The binder covered a surface of a primase-helicase zinc-binding domain-containing protein from Pseudomonadota. That surface ran from the target's N-terminal segment, across neighbouring helices and a glycine-rich loop, to a group of short strands.

Target sequence: MTLREDPRLAEARALPIGEVAERLGIAGLKPPQAIERVGPCPVCGGRDRFGINTARNVYNCRHCGGGDAIALVGLVKGCDFRAALDWLMGAREVETDPAELARRKAAREKEARQRSRQAEAARRNAIAQARAIWHDSRPAEDS

Starting binder sequence: QEYFYSYEEYQEMLRKLNKTFKYIRRLRGGGDDDDDDYYLLGKMYDLMYEYNDPEDFAKALIKIFL

Co-folded model of the target and the binder:
Amino acid sequence: MTLREDPRLAEARALPIGEVAERLGIAGLKPPQAIERVGPCPVCGGRDRFGINTARNVYNCRHCGGGDAIALVGLVKGCDFRAALDWLMGAREVETDPAELARRKAAREKEARQRSRQAEAARRNAIAQARAIWHDSRPAEDS
Amino acid sequence: QEYFYSYEEYQEMLRKLNKTFKYIRRLRGGGDDDDDDYYLLGKMYDLMYEYNDPEDFAKALIKIFL
């Protein structure tokens, strides 16, 4: 099974990072409920070096680095990818209620598809922009 | 199907991703626009999941962003 084919991976990637940050007990992020929230890093401290962006669904710390919700769990709990995925998905997905599980899965798949389509469009634009910037800065422009 | 990545390989891919991100930020003059940083991280992280091989991922990062 590739990482792409693990159903827990797809669901974990779709989890809103703001909710994951709350589950991890991360505090001091301001403004609350904003798209971008900034505050102290839960690992290395500081005043405003850590942030989340709920539209991009990623975090960044200027010292510790950035990533998605799974990487955030790994950062905060000091654990590897498997343990982070188990924390996010395993304890809550052991339930035997198939109707609830199916409903959650369907809702998450819908959101993941929408986000993936928007991310793909944005990725294509960003790649084109990065290539254009690279072309503009080449030595041929000296002429 | 089995995982292509070990957990050690995944951690190395994360390290490479974050190193490349920091390098691109320096090329952009240190970036005081946090939205650009989050956008770039999101793209790079989505790209990471498109590859089954850490070496192919590293080559893709270099080709697209460096």

All structures and effects on binding described here were computational predictions, not measurements. Each step applied edits to the reference, the best design so far, and was compared with it.

## Step 1: Positions 5 and 7

Tyr5Trp with Tyr7Gly ranked far lower than the starting design. In the binder, loop residue Tyr5 had rested on target Leu3, and Tyr7, in the first helix, on target Phe81 and Arg82. The variant could not be placed reliably. Glycine removes a packing surface and tends to loosen helices, a plausible cause, although the bulkier tryptophan may have contributed.

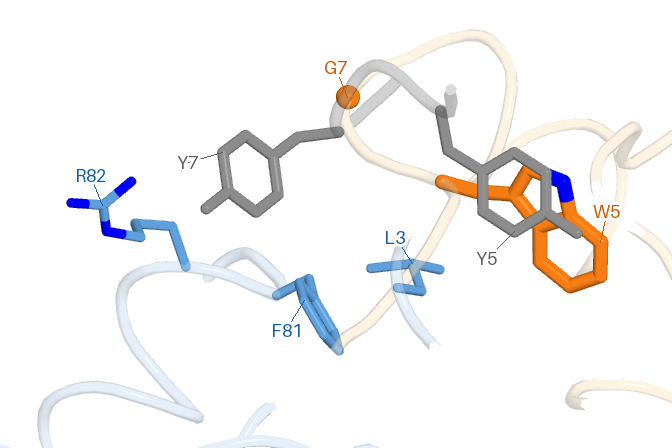
Tyr7Gly and Tyr5Trp on the reference pose near target Leu3, Phe81 and Arg82, with old side chains gray, new ones orange and target residues blue. Only one of the repeated predictions is pictured each time, with dashes for its possible hydrogen bonds; only those that persist from model to model count as bonds in the text.

## Step 2: Positions 4, 5 and 7

Phe4Tyr, Tyr5Pro and Tyr7Phe together ranked lower. The original rings had touched target Thr2, Leu3, Phe81 and Arg82. These edits moved a hydroxyl from one end of the segment to the other and stiffened the loop, but without a dependable pose the loss could not be traced to any of them.

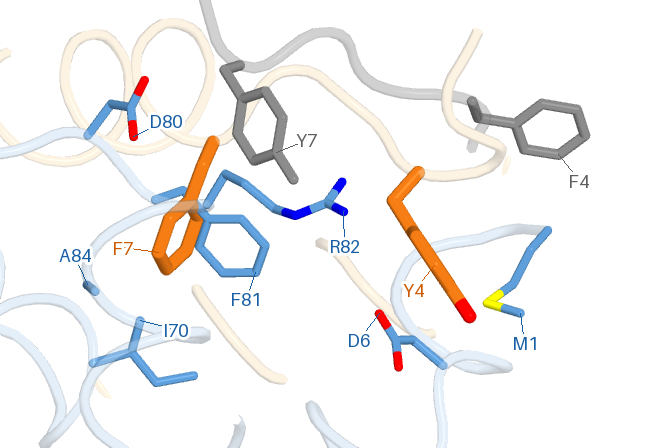
Tyr7Phe and Phe4Tyr on the reference pose near target Asp6, Asp80, Phe81 and Arg82.

## Step 3: Positions 4, 38 and 42

The combination of Phe4Tyr, Tyr38Phe and Gly42Ala ranked higher and became the reference. As the pose shifted, binder residue 4 left target Thr2 to lie against Arg82 and hydrogen-bond to Asp6, something phenylalanine's side chain cannot do. In the binder's second helix, Phe38 kept the tyrosine's contacts across the target strands, while Ala42 only grazed target Arg56 and Val58. The new hydrogen bond and a steadier helix may both have helped.

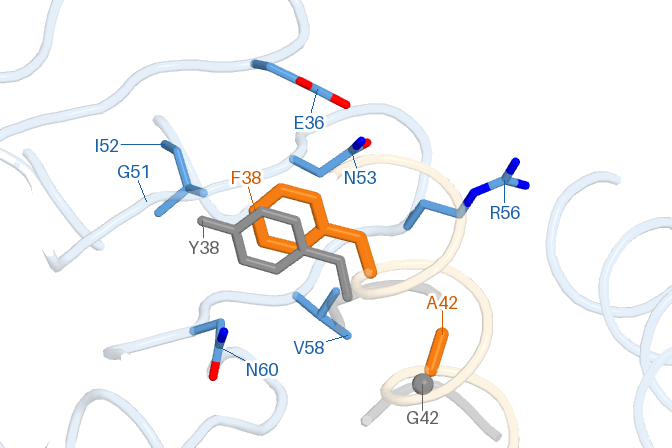
Tyr38Phe and Gly42Ala beside target Gly51, Ile52, Asn53, Arg56 and Val58.

## Step 4: Positions 5, 7 and 17

Tyr5Pro, Tyr7Phe and Leu17Met ranked higher, and all were carried forward. Binder Pro5 still met target Leu3 and Phe81, Phe7 still lay along target Gly78 to Asp80, and residue 17 had no lasting contact before or after. The pose moved, trading contacts elsewhere, with no clear explanation for the gain. Pro5 and Phe7 had also appeared in step 2, so their value apparently depended on the surrounding sequence.

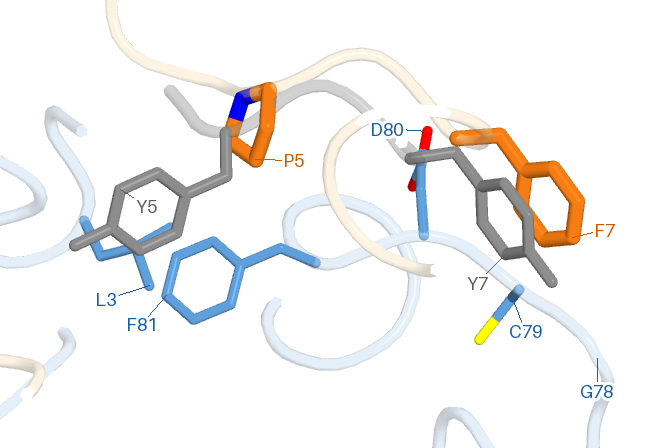
Tyr7Phe and Tyr5Pro, with the old binder on the new pose, near target Leu3, Cys79, Asp80 and Phe81.

## Step 5: Positions 18, 25 and 38

With Asn18Asp, Arg25Ile and Phe38Lys, the design ranked far lower and its placement became uncertain. Binder Asn18 had hydrogen-bonded to the backbone of target Gly66, and aspartate lacks its donor group. Lysine replaced the broad ring covering the target strands with a flexible, charged chain. Either could have been costly, whereas binder Arg25 had made no stable contact.

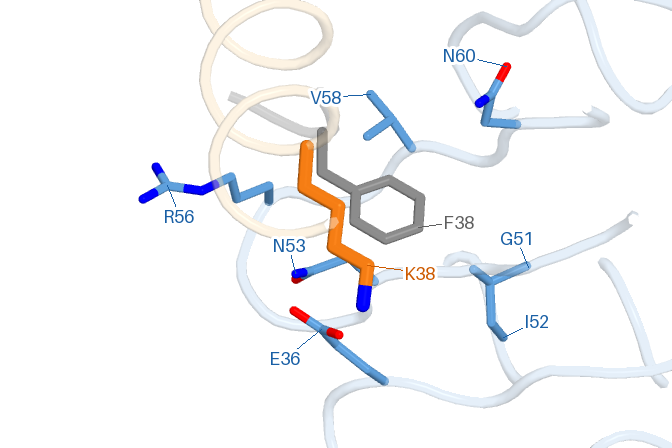
Phe38Lys on the reference pose beside target Glu36, Gly51, Ile52, Asn53 and Val58.

## Step 6: Positions 4, 39 and 42

A far lower ranking followed Tyr4Ile, Tyr39Gln and Ala42Leu. Binder Tyr4 had hydrogen-bonded to target Asp6 and Arg8 while lying against Phe81 and Arg82, and isoleucine offers neither hydroxyl nor ring. Binder Tyr39 had leaned on target Arg56, and Ala42 on Val58, where leucine might have been crowded. No trustworthy pose emerged to separate these possibilities.

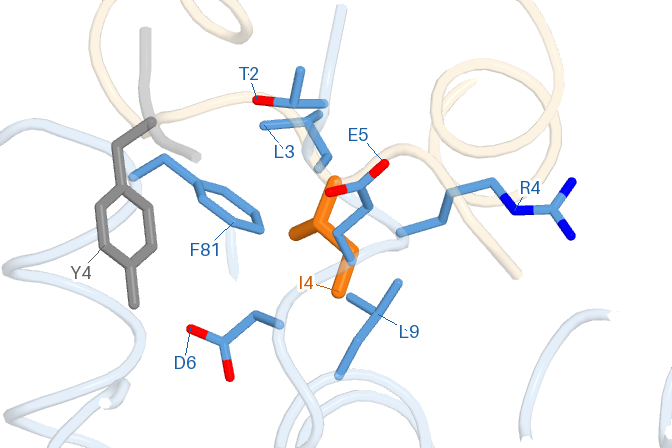
Tyr4Ile on the reference pose near target Leu3, Asp6, Leu9 and Phe81.

## Step 7: Positions 3, 38 and 52

Tyr3Glu, Phe38Glu and Asn52Ala also ranked far lower, with no well-defined complex. Binder Tyr3 and Asn52 had only brushed the target's N-terminus, so suspicion fell on position 38. Glutamate there gave up the ring and would have brought a negative charge close to target Glu36. Together with step 5, this suggested that neither charge could substitute for an aromatic face.

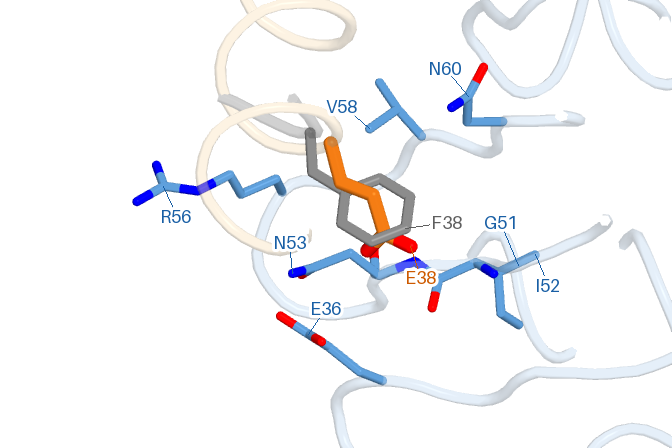
Phe38Glu on the reference pose beside target Glu36, Gly51, Ile52, Asn53 and Val58.

## Step 8: Positions 41, 50 and 52

The variant carrying Leu41Val, Glu50Arg and Asn52Arg ranked far lower. Binder Leu41 had sat against target Asn60 and Gly66, and Glu50 had formed a hydrogen bond, involving backbone, with target Arg4. The new pose was unreliable, but the added arginines may have been repelled by target Arg4 and nearby Arg13.

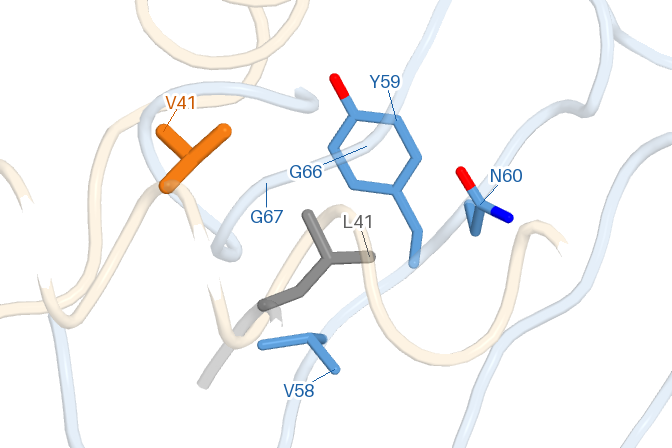
Leu41Val on the reference pose near target Val58, Asn60, Gly66 and Gly67.

## Step 9: Positions 34 and 45

Asp34Ser and Tyr45Ser ranked higher, giving a new reference. Serine in the binder's acidic loop removed a negative charge near target Glu36. Binder Tyr45 had hydrogen-bonded to the backbone of target Gly66 and covered Gly67, Asp68 and Ala71, whereas Ser45 made only light contact.

The binder resettled: its Tyr4 gained target Leu3 and Leu85, and its Tyr10 hydrogen-bonded to the backbone of target Ala71, though some other packing was lost. Reduced repulsion, room to reseat, or both may have outweighed the missing ring.

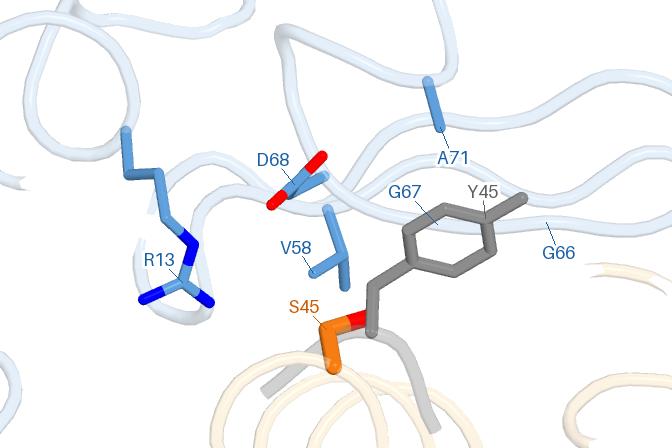
Tyr45Ser beside target Arg13, Gly66, Gly67, Asp68 and Ala71.

## Step 10: Positions 35, 41 and 52

Asp35Met, Leu41Val and Asn52Phe ranked lower. Although close to target Glu36, binder Asp35 had formed a salt bridge with target Arg56 and a hydrogen bond with Asn53, both of which methionine lost. In the shifted pose, binder Val41 still fitted against the glycine-rich loop and Phe52 reached target Leu3 and Phe81. The extra packing seemingly did not repay the lost polar interactions.

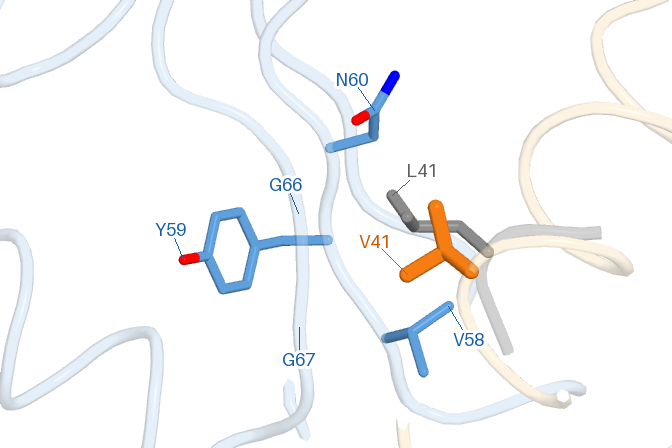
Leu41Val beside target Val58, Asn60, Gly66 and Gly67.

## Step 11: Positions 5, 39 and 52

Pro5Asp, Tyr39Ala and Asn52Pro ranked far lower. Binder Pro5 had nestled against target Leu3 and Phe81, but aspartate scarcely reached Leu3, and the neighbouring binder Tyr4 lost its hold on target Leu3 and Asp6 as the pose moved. Binder Ala39 kept target Arg56 but lost Arg123, while Pro52 made no sustained contact. A charge beside the hydrophobic patch may have unseated this end of the binder.

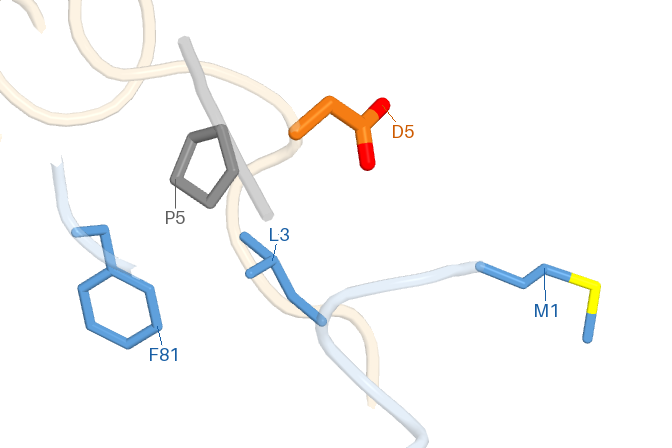
Pro5Asp near target Met1, Leu3 and Phe81.

## Step 12: Positions 2, 21 and 38

Glu2Asn, Phe21Tyr and Phe38Tyr ranked higher and were kept. Binder Asn2 now skimmed target Thr2, Glu5 and Asp6, where removing a negative charge may have helped. Residue 21 still just reached target Asn60, and the restored Tyr38 covered the same strand residues as phenylalanine. Binder Asp33 took over packing against target Asn60 from Leu41. These modest changes did not single out a cause.

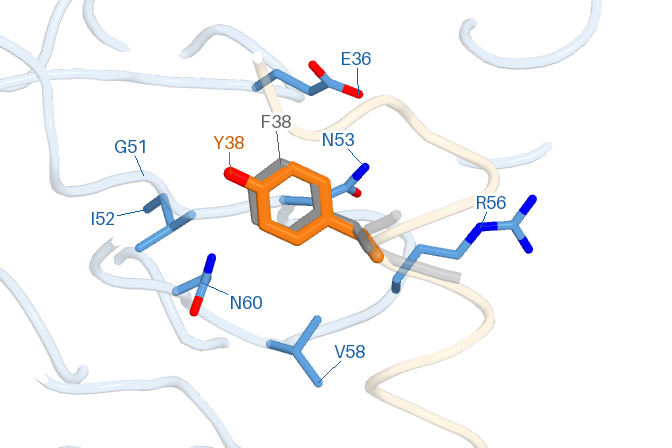
Phe38Tyr beside target Gly51, Ile52, Asn53, Arg56 and Val58.

## Step 13: Positions 10, 14 and 49

Introducing Tyr10Pro, Leu14Val and Tyr49Trp left the design ranked far lower, without a credible pose. Binder Tyr10 and Leu14 had both engaged target Ala71, and proline probably disturbed their helix. Binder Tyr49 had lain among target Leu3, Leu9, Arg13 and Phe81, hydrogen-bonding to Asp68, an arrangement the larger tryptophan might not reproduce.

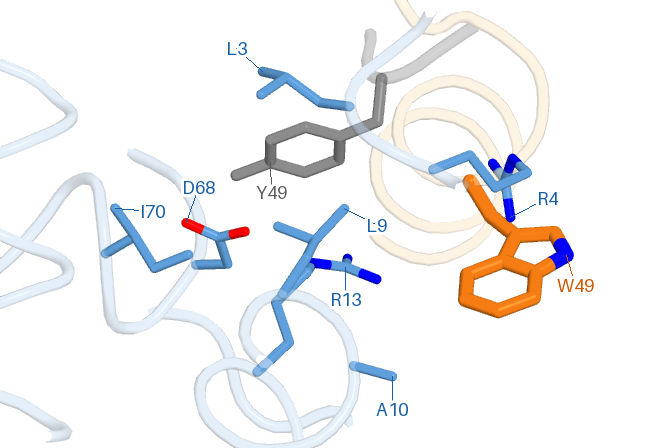
Tyr49Trp on the reference pose near target Leu3, Leu9, Arg13 and Asp68.

## Step 14: Positions 14, 38 and 45

Leu14Thr, Tyr38Phe and Ser45Arg ranked far lower, and the binder's position was unresolved. Phenylalanine at 38 had served in earlier references, making the other edits likelier causes. Threonine shortened the side chain resting on target Ala71, while arginine put bulk and positive charge where binder Ser45 had lightly touched target Arg13, Gly67 and Asp68.

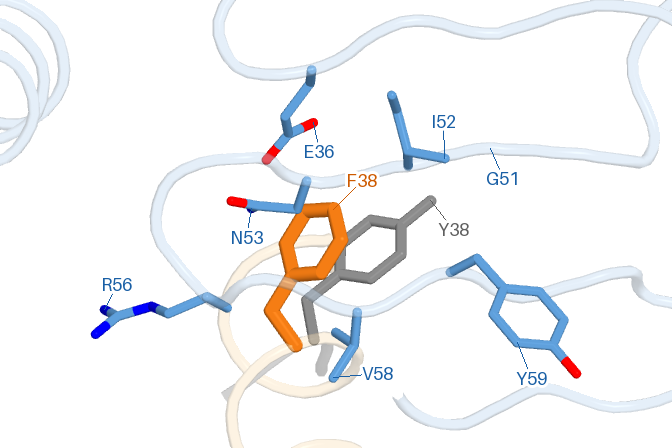
Tyr38Phe on the reference pose beside target Gly51, Asn53, Arg56, Val58 and Tyr59.

## Step 15: Positions 10, 14 and 21

The set Tyr10Phe, Leu14Ala and Tyr21Phe ranked far lower. The binder adopted a different pose, with its Phe10 against target Ser137 and neither Ala14 nor Phe21 in regular contact. Since earlier references had contained Phe21, the likelier problem was losing both links to target Ala71: the hydrogen bond from binder Tyr10 and the packing of Leu14.

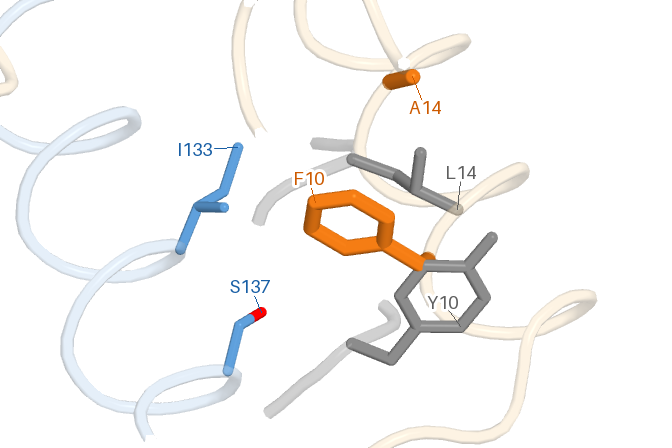
Tyr10Phe and Leu14Ala, with the old binder on the new pose, near target Ile133 and Ser137.

## Step 16: Positions 3, 4 and 21

Tyr3Arg, Tyr4Leu and Tyr21Phe ranked far lower, yielding no reliable placement. Binder residues 3 and 21 had been marginal contacts, but Tyr4 had packed against target Leu3, Phe81, Arg82 and Leu85 and hydrogen-bonded to Asp6 and Arg8. As in step 6, an aliphatic replacement probably could not serve this mixed polar and hydrophobic site.

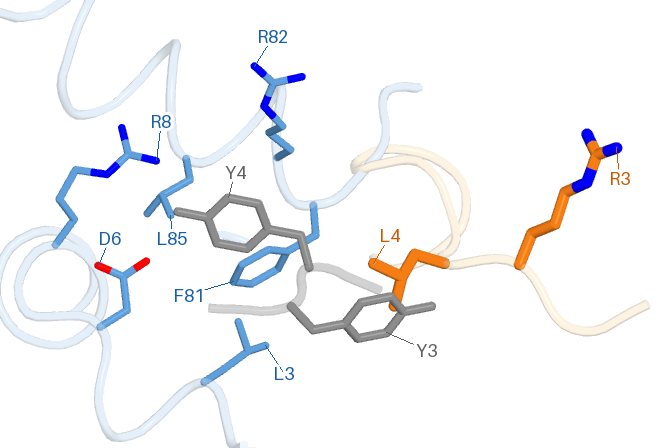
Tyr4Leu and Tyr3Arg on the reference pose near target Asp6, Arg8, Phe81, Arg82 and Leu85.

## What the predictions favored

The design from step 12 was the best overall, ranking far higher than the start, with a confidently predicted interface.

Final binder sequence: QNYYPSFEEYQEMLRKMNKTYKYIRRLRGGGDDSDDDYYLLAKMSDLMYEYNDPEDFAKALIKIFL

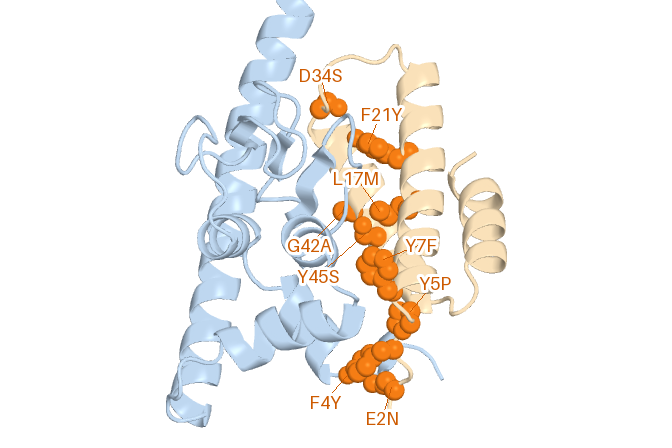
The final complex, with the target pale blue, the binder pale orange and side chains differing from the start as orange spheres.

Because edits always came in groups, individual preferences remained inferences. The predictions favored binder tyrosines that combined packing with hydrogen bonding: Tyr4 at target Asp6 and Arg8, Tyr10 at the Ala71 backbone, and Tyr49 at Asp68, all also touching target Phe81. Binder Pro5 and Leu14 supplied nonpolar contact alongside them, and Asn18 bonded to the backbone of target Gly66. The target strands suited an aromatic ring at binder position 38, either tyrosine or phenylalanine, with small residues nearby at 42 and 45.

Charge appeared to need careful placement. Binder Asp32, Asp35, Asp46 and Glu50 paired with target Arg62, Arg56, Arg13 and Arg4, respectively, while neutral residues were favored at binder positions 2 and 34, near target acids. The changes to avoid, judging by the lower-ranked designs, were aliphatic residues at binder position 4, charges at 5 or 38, arginines at 45, 50 or 52, loss of Asp35, and weakening the hold of positions 10 and 14 on target Ala71.